# Nanobody design against a DUF952 protein

The target was a DUF952 domain-containing protein from Kitasatospora.

Target sequence: MIYHLAPLDDWLHDPGRPYAAASLLTDGFIHCSADEQTVLAVANAFFAEAQGPLMALLIEESLVEPMVKWEAPDGEPPAGATPGILFPHVYGRLNRTAVVGLEKLERGPDGRWATLLPWS

Starting nanobody, numbered sequentially: QVQLVESGGGLVQAGGSLRLSCAASGYTDNIFVVGWYRQAPGKERELVAGILLDDGFTYYADSVKGRFTISRDNAKNTVYLQMNSLKPEDTAVYYCAAREKGKRSPDYWGQGTQVTVSS

This is the structural model for those sequences.
Amino acid sequence: MIYHLAPLDDWLHDPGRPYAAASLLTDGFIHCSADEQTVLAVANAFFAEAQGPLMALLIEESLVEPMVKWEAPDGEPPAGATPGILFPHVYGRLNRTAVVGLEKLERGPDGRWATLLPWS
Amino acid sequence: QVQLVESGGGLVQAGGSLRLSCAASGYTDNIFVVGWYRQAPGKERELVAGILLDDGFTYYADSVKGRFTISRDNAKNTVYLQMNSLKPEDTAVYYCAAREKGKRSPDYWGQGTQVTVSS
Repeated sequence: MIYHLAPLDDWLHDPGRPYAAASLLTDGFIHCSADEQTVLAVANAFFAEAQGPLMALLIEESLVEPMVKWEAPDGEPPAGATPGILFPHVYGRLNRTAVVGLEKLERGPDGRWATLLPWS
Repeated sequence: QVQLVESGGGLVQAGGSLRLSCAASGYTDNIFVVGWYRQAPGKERELVAGILLDDGFTYYADSVKGRFTISRDNAKNTVYLQMNSLKPEDTAVYYCAAREKGKRSPDYWGQGTQVTVSS
């Protein structure tokens, strides 16, 4: 299981087509994380000020059609990430059939992203 | 090997328009993304617009949204950047770049075309 952070509106955009993120054009791939600890670290490092629902896409790697490479972070990993972790990068649009669940990120009392809850 | 040739740059007054063209030649079958980058004197090169060649998903930098449009003709070997409502801050050398599938950075770059916007 690998995880991708997306605003809900981004996931819902153009649902008849494979999922695309701007990082495909800026970086060449869709950013993913290997575990929930790292997902929360990335959310707090890069999505701290995000407005609206922030989702984790639960992705079954064996169902992903584009190439997935497990690569070291560019520079330092976000604070709180699992030590020594590699990041799965999806080199292409993500087929929606590989997403097997959604979880909503919730903020704790201090305003930081603290937990993932099943979406329903 | 892929070669990219830009054209359409020039001098234009603020509020005016230009259309840049990027013609690709060579073995283009593995090209996944085409992007327009710009570099002003003393600044880092920045991506201003990009297009996925499989279905036309587009990206625009915030500084150009609503003013610039990236597009692709039916031949699939030419990508355009329509630049409207030009500002002096848009003055730069504009580069076309192409990225192969599975690459983290562009593999091929054009030589660039100068765009100068006078006030």

All structures and binding effects here were predicted from computer models, not measured.

## D55N/K103N

Two substitutions were made to the binder: D55N/K103N. The predicted outcome was a decline in binding. In CDR2, Asp55 had formed salt bridges with target Arg17 and Arg93, whereas neutral Asn only rested against Arg93. CDR3 position 103 was peripheral with either residue, so the lost charge pairing was the likelier cause.

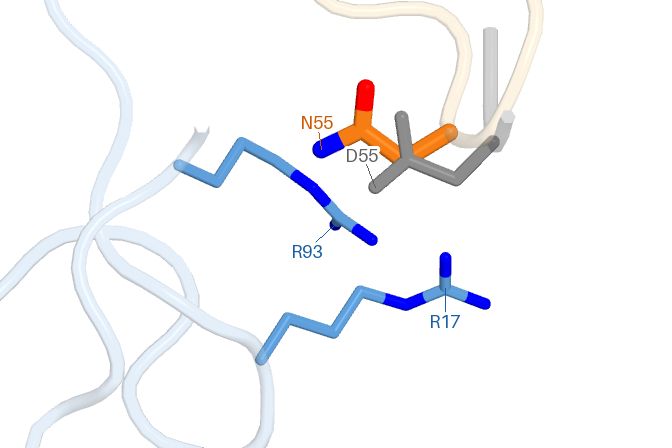
D55N beside target Arg17 and Arg93, with the old side chain gray, the new one orange and target residues blue. Throughout, dashed lines are the polar contacts of just the one model drawn; some don't hold up in repeat predictions, and the text doesn't count them.

## D54E/R104K

The binder bearing D54E/R104K was predicted to outperform the starting nanobody and became the best design so far. In CDR2, Asp54 had grazed target Arg93, while Glu made no lasting contact. In CDR3, Lys104 kept arginine's contacts with target Phe29 and Glu71 and its salt bridge to Asp74, but lost Tyr91 and the Glu71 bridge. These contacts did not explain the gain.

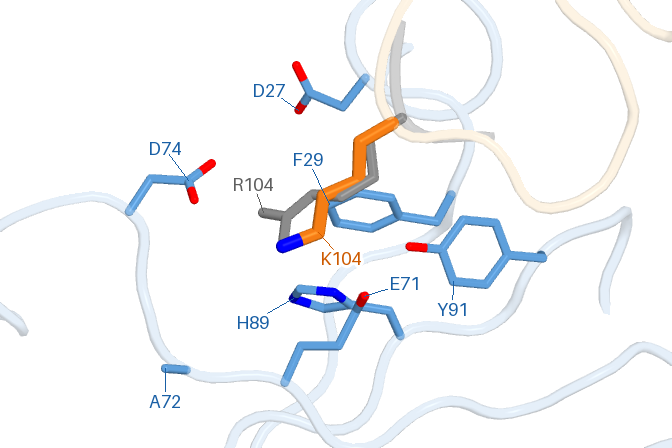
R104K with target Phe29, Glu71, Asp74 and Tyr91.

## D29S/F32L/F57R

D29S/F32L/F57R yielded a binder expected to grip more firmly than the best design so far, and all three substitutions were kept. In CDR1, position 29 stayed clear of the target, while Leu32 met target Gly28 where Phe had met Leu24.

In CDR2, Phe57 had covered target Ala20, Ala21 and Leu25. Arg instead lay against target Arg17 and hydrogen-bonded to the Pro18 backbone, despite the nearby positive charges of Arg17 and Arg93. Binder Glu54 also gained a salt bridge to Arg93. These polar contacts may have outweighed the repulsion and the lost packing, though no substitution was tested alone.

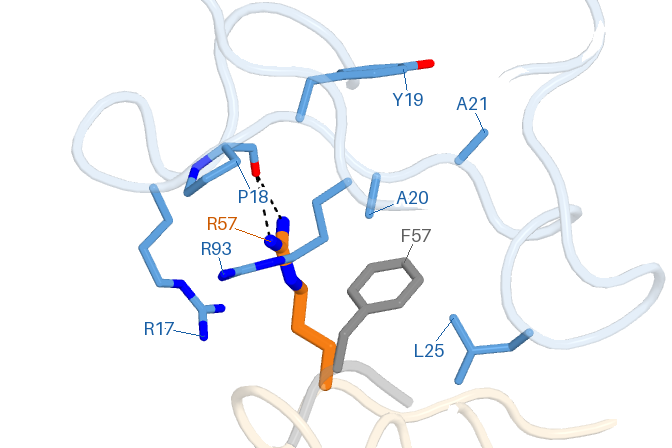
F57R with target Arg17, Pro18, Ala20, Leu25 and Arg93.

## R57G/Y59G

The next change was R57G/Y59G, in CDR2. The modelled outcome was a steep decline in binding, with no reliable placement on the target. Glycine could replace neither Arg57's hydrogen bond to target Pro18 nor Tyr59's packing against target Leu25 and Thr26. It may also have made the loop too flexible.

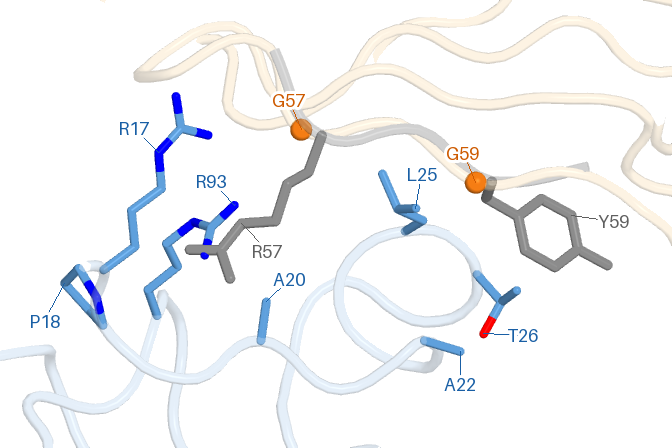
R57G/Y59G with target Arg17, Pro18, Leu25 and Thr26.

## L52Q/Y59F/G102L

The binder bearing L52Q/Y59F/G102L was predicted to fall far short of the best design so far. Its position was uncertain, leaving only the old contacts as a guide. In CDR2, Gln put a polar group where Leu52 had met target Leu24, Leu25 and Arg93, and Phe removed the hydroxyl of Tyr59. In CDR3, Leu added bulk where the Gly102 backbone had hydrogen-bonded to target Lys69. Any of these could have contributed.

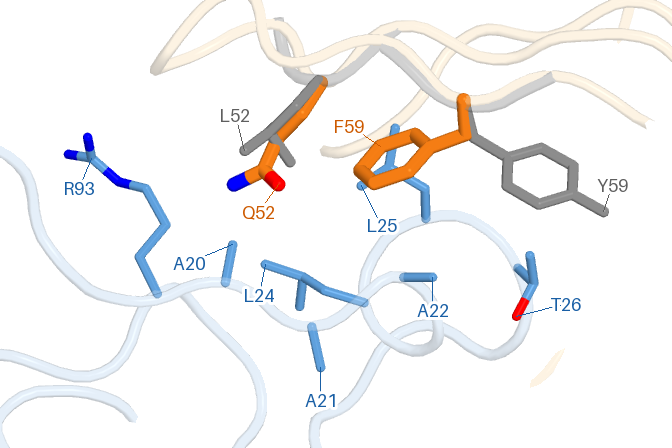
Y59F and L52Q laid onto the earlier design's pose, near target Leu24, Leu25, Thr26 and Arg93.

## D55F/R57W

D55F/R57W gave a much weaker predicted grip than the best design so far. No dependable complex emerged. Binder Asp55 had paired with target Arg17 and Arg93, and binder Arg57 had bonded to the target backbone. Two bulky aromatics in CDR2 probably could not sustain that polar network.

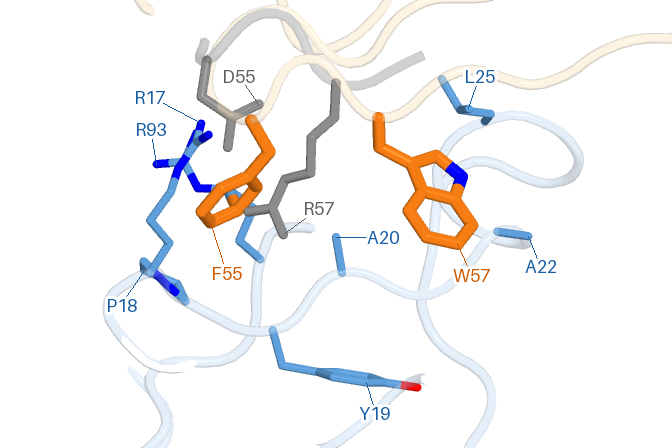
R57W and D55F with target Arg17, Pro18 and Arg93.

## G50S/E54K/G102E

Three substitutions were made together: G50S/E54K/G102E. Predicted binding dropped sharply, and the model could not settle on an arrangement. In CDR2, Ser enlarged Gly50, which had brushed target Leu25, and Lys reversed the charge that had paired Glu54 with target Arg93. Repulsion was plausible there, although giving CDR3 Gly102 a side chain may also have disturbed its backbone bond to target Lys69.

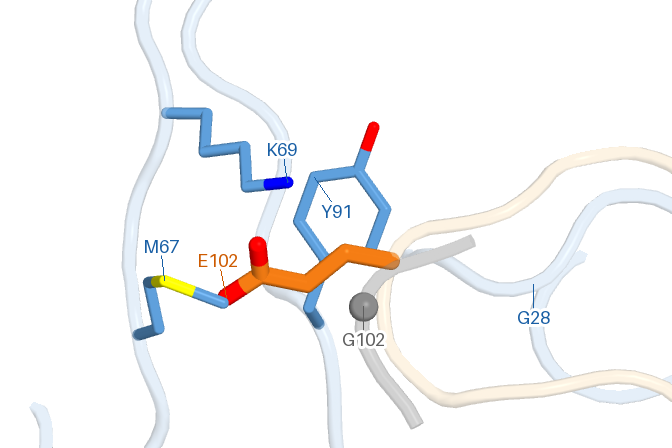
G102E laid onto the earlier design's pose, near target Lys69 and Tyr91.

## L32M/R57Y/K103W

The binder bearing L32M/R57Y/K103W was computed to bind far less well than the best design so far. Its placement was unresolved. Met lengthened CDR1 Leu32, which had touched target Gly28, and Tyr replaced the arginine that bonded to target Pro18. Trp brought a large ring to CDR3, where Lys103 had only skimmed target Asp27, Gly28 and Tyr91. Their effects could not be separated.

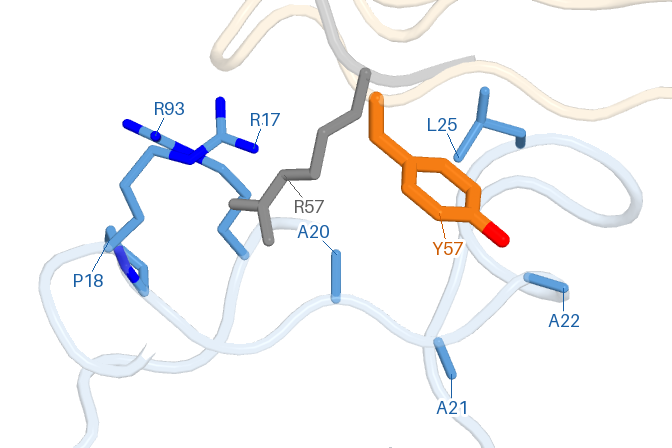
R57Y laid onto the earlier design's pose, near target Arg17, Pro18 and Leu25.

## R57E/G102K

R57E/G102K yielded a binder expected to hold much more loosely than the best design so far. No trustworthy pose was found. An acid at binder position 57 might seem suited to target Arg17 and Arg93, but Glu could not donate a hydrogen bond to the Pro18 backbone. Lys102 also brought positive charge toward target Lys69, a possible second penalty.

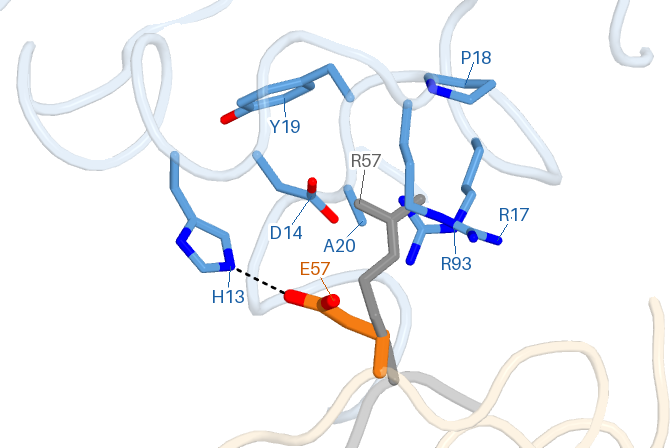
R57E with target Arg17, Pro18 and Arg93.

## R57F/K104R

Two starting residues were restored with R57F/K104R. The predicted outcome was a large decline in binding. Phe57 regained target Ala20, Ala21 and Leu25 but gave up Arg17 and Pro18, while Arg104 added packing against target Glu71 and Tyr91. Binder Glu54 lost its salt bridge to target Arg93. The extra packing apparently did not make up for the lost polar contacts.

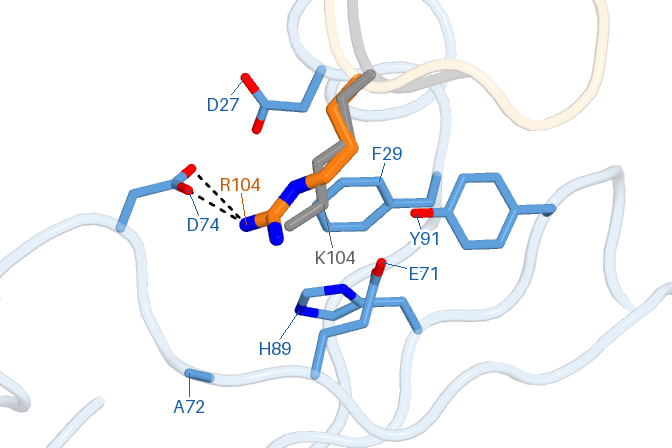
K104R with target Phe29, Glu71, Asp74 and Tyr91.

## V33S/G56D

The binder bearing V33S/G56D was predicted to outperform the best design so far and took its place. In CDR1, Val33 had pressed against target Leu25, which Ser only grazed. CDR2 position 56 had no persistent contact as Gly or Asp.

Elsewhere, binder Tyr59 regained target Ala22 and binder Arg99 gained a hydrogen bond to the Leu25 backbone, while binder Leu32 left Gly28. The smaller serine may have let the target helix settle differently, or Asp56 may have offset nearby positive charge.

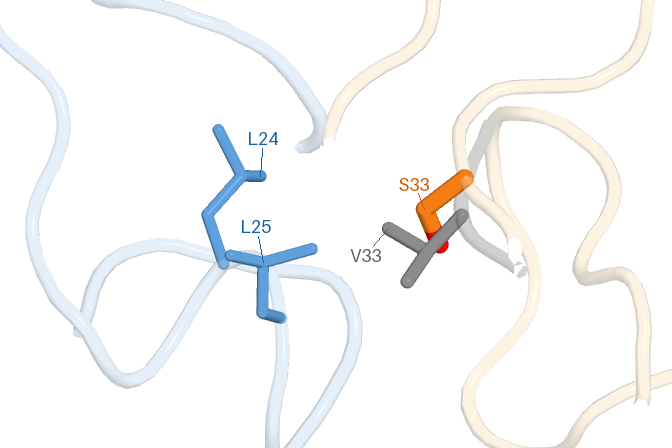
V33S with target Leu24 and Leu25.

## E54Q/R99Y

E54Q/R99Y produced a far weaker modelled grip than the best design so far. The complex could not be placed reliably. Gln removed the charge that paired Glu54 with target Arg93. In CDR3, Arg99 had touched target Gly28 and hydrogen-bonded to the backbone of Leu25 and Thr26. Arginine can donate to several carbonyls at once, which tyrosine's single hydroxyl probably could not match.

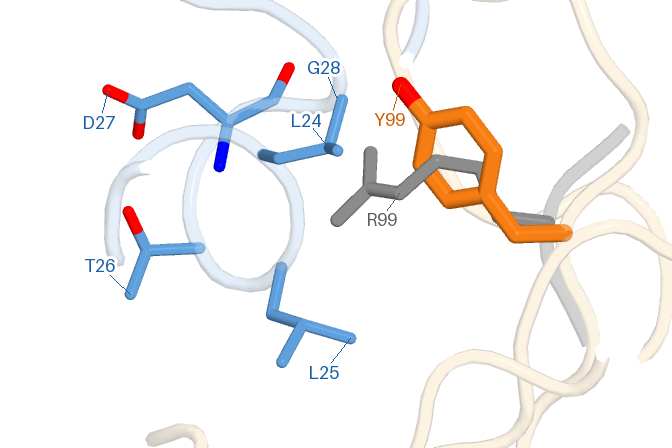
R99Y laid onto the earlier design's pose, near target Leu25, Thr26 and Gly28.

## L32V/Y59E

The binder next received L32V/Y59E. The computed outcome was a marked decline in binding. Leu32 had by now come to rest against target Leu24, which the shorter Val no longer reached. Glu59 kept tyrosine's contacts with target Ala22 and Leu25 but lost Thr26, and its charge probably suited this largely nonpolar surface poorly. Binder Asp55 and Arg99 also lost hydrogen bonds, although Arg57 gained one to target Ala20.

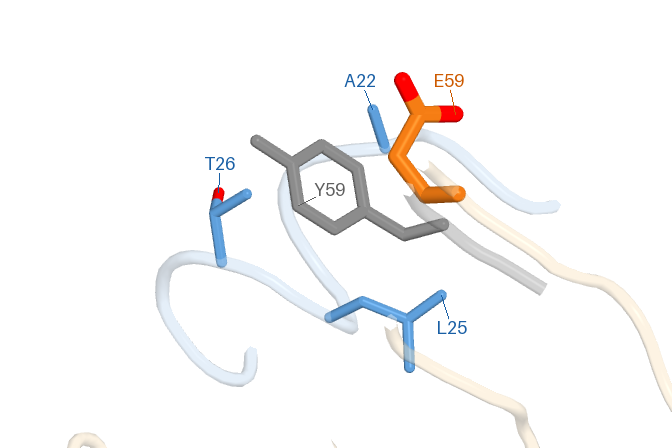
Y59E with target Ala22, Leu25 and Thr26.

## S33Q/R57Y

The binder bearing S33Q/R57Y was predicted to underperform the best design so far by a wide margin. Gln33 went beyond serine's light touch, lying against target Leu25 and hydrogen-bonding to its backbone. Tyr57 met target Ala20 and Leu25 but lost Arg17 and Pro18. As with Phe57, the salt bridge from binder Glu54 to target Arg93 vanished, suggesting that Arg57 helped to organize this patch.

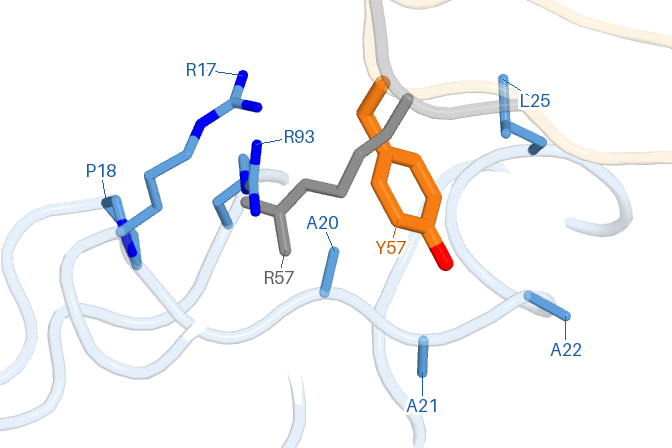
R57Y with target Arg17, Pro18, Ala20, Leu25 and Arg93.

## E54S/G102W

E54S/G102W yielded a binder expected to grip much less firmly than the best design so far. Its docking was uncertain. Ser54 lacked the charge and reach to pair with target Arg93, and Trp102 may have crowded the backbone approach to target Lys69. Every replacement of Gly102 fared badly, but always alongside other substitutions.

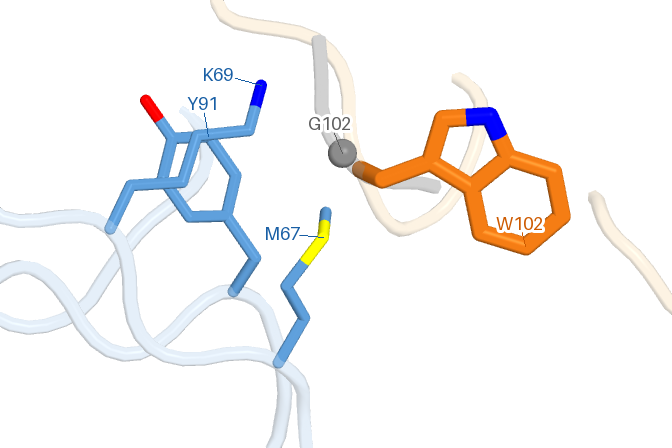
G102W with target Met67, Lys69 and Tyr91.

## D55L/R99Q

Another pair of substitutions was made: D55L/R99Q. Predicted binding fell steeply, with no convincing complex. Leu could not reproduce the salt bridge from Asp55 to target Arg93. Gln99 could still donate hydrogen bonds, but was shorter than Arg and uncharged, so it may have failed to hold the backbone of target Leu25 and Thr26.

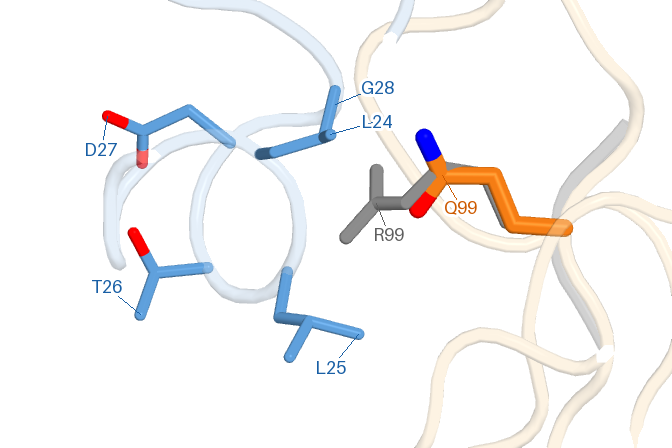
R99Q laid onto the earlier design's pose, near target Leu25, Thr26 and Gly28.

## L32F/K103P

The binder bearing L32F/K103P was predicted to trail far behind the best design so far. Phe32 kept leucine's contact with target Leu24 and added Gly92. Pro103 skimmed only target Gly28, where Lys had also brushed Asp27 and Tyr91. Such small contact changes did not explain the loss, though proline may have strained CDR3 beside Gly102.

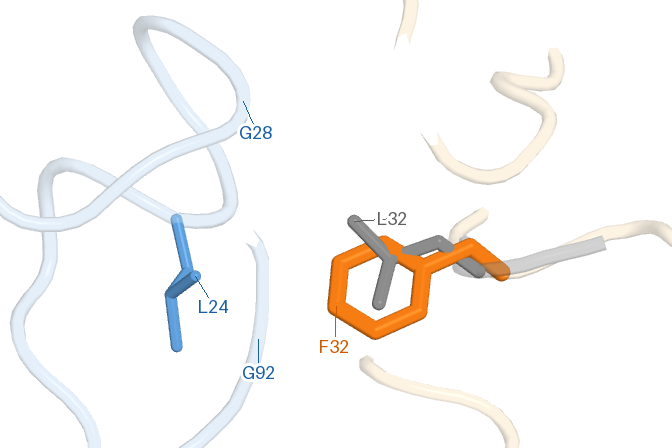
L32F with target Leu24, Gly28 and Gly92.

## R57D/Y59T

R57D/Y59T gave a much looser computed grip than the best design so far. Asp57 formed a salt bridge with target Arg93 but lost arginine's contacts with Arg17, Pro18 and Ala20. Of the three target residues that Tyr59 had covered, Thr kept only Leu25. Binder Leu52 and Glu54 stopped packing against Arg93, and Asp55 lost its backbone bond to Arg17. One new charge pair apparently could not repay these losses.

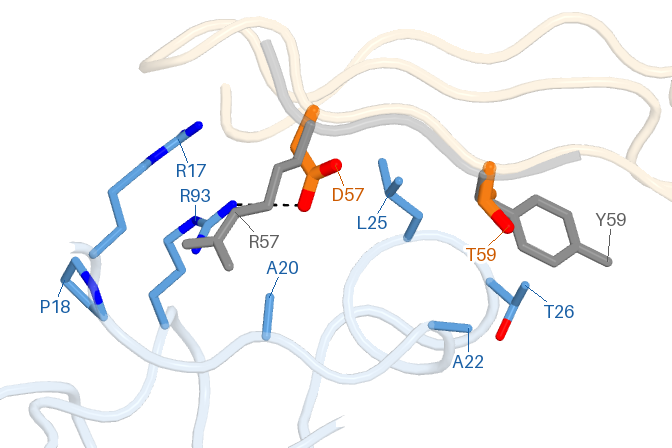
R57D/Y59T with target Arg17, Pro18, Leu25, Thr26 and Arg93.

## The best design and the target's preferences

The best design overall carried D29S/F32L/V33S/D54E/G56D/F57R/R104K. It was predicted to bind far better than the starting nanobody, through a confidently modelled interface.

Final sequence: QVQLVESGGGLVQAGGSLRLSCAASGYTSNILSVGWYRQAPGKERELVAGILLEDDRTYYADSVKGRFTISRDNAKNTVYLQMNSLKPEDTAVYYCAAREKGKKSPDYWGQGTQVTVSS

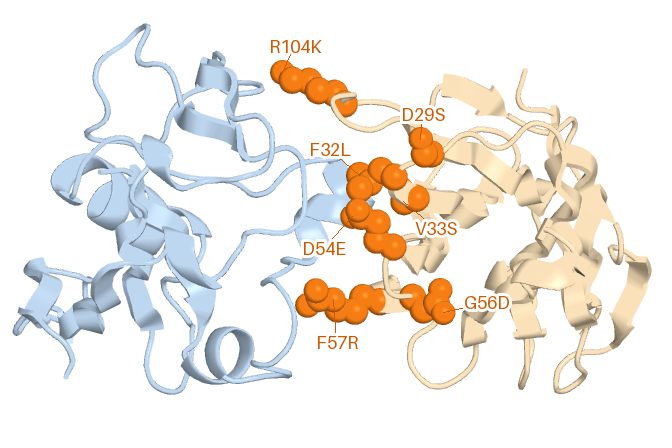
The final complex, with the target pale blue, the binder pale orange and side chains that differ from the start as orange spheres.

Because substitutions always came in groups, preferences at single positions remain inferences. At the target helix spanning Ala22 to Thr26, the predictions favor nonpolar and aromatic cover from binder Leu32, framework Leu47, Leu52 and Tyr59, with a small residue at 33. They also favor binder Arg99 as a hydrogen-bond donor to that helix's backbone.

Around target Arg17 and Arg93, the predictions favor acids at binder positions 54 and 55, together with Arg57 reaching the target Pro18 backbone. In CDR3, they favor Gly102 for its backbone bond to target Lys69, and Lys104 lying against target Phe29 and Tyr91 while pairing with Glu71.

The predictions argue against removing the acids at 54 and 55, shrinking Tyr59, replacing Arg99, enlarging Gly102 or placing proline beside it. They also disfavor an aromatic or acid at 57, even where it adds packing or a salt bridge.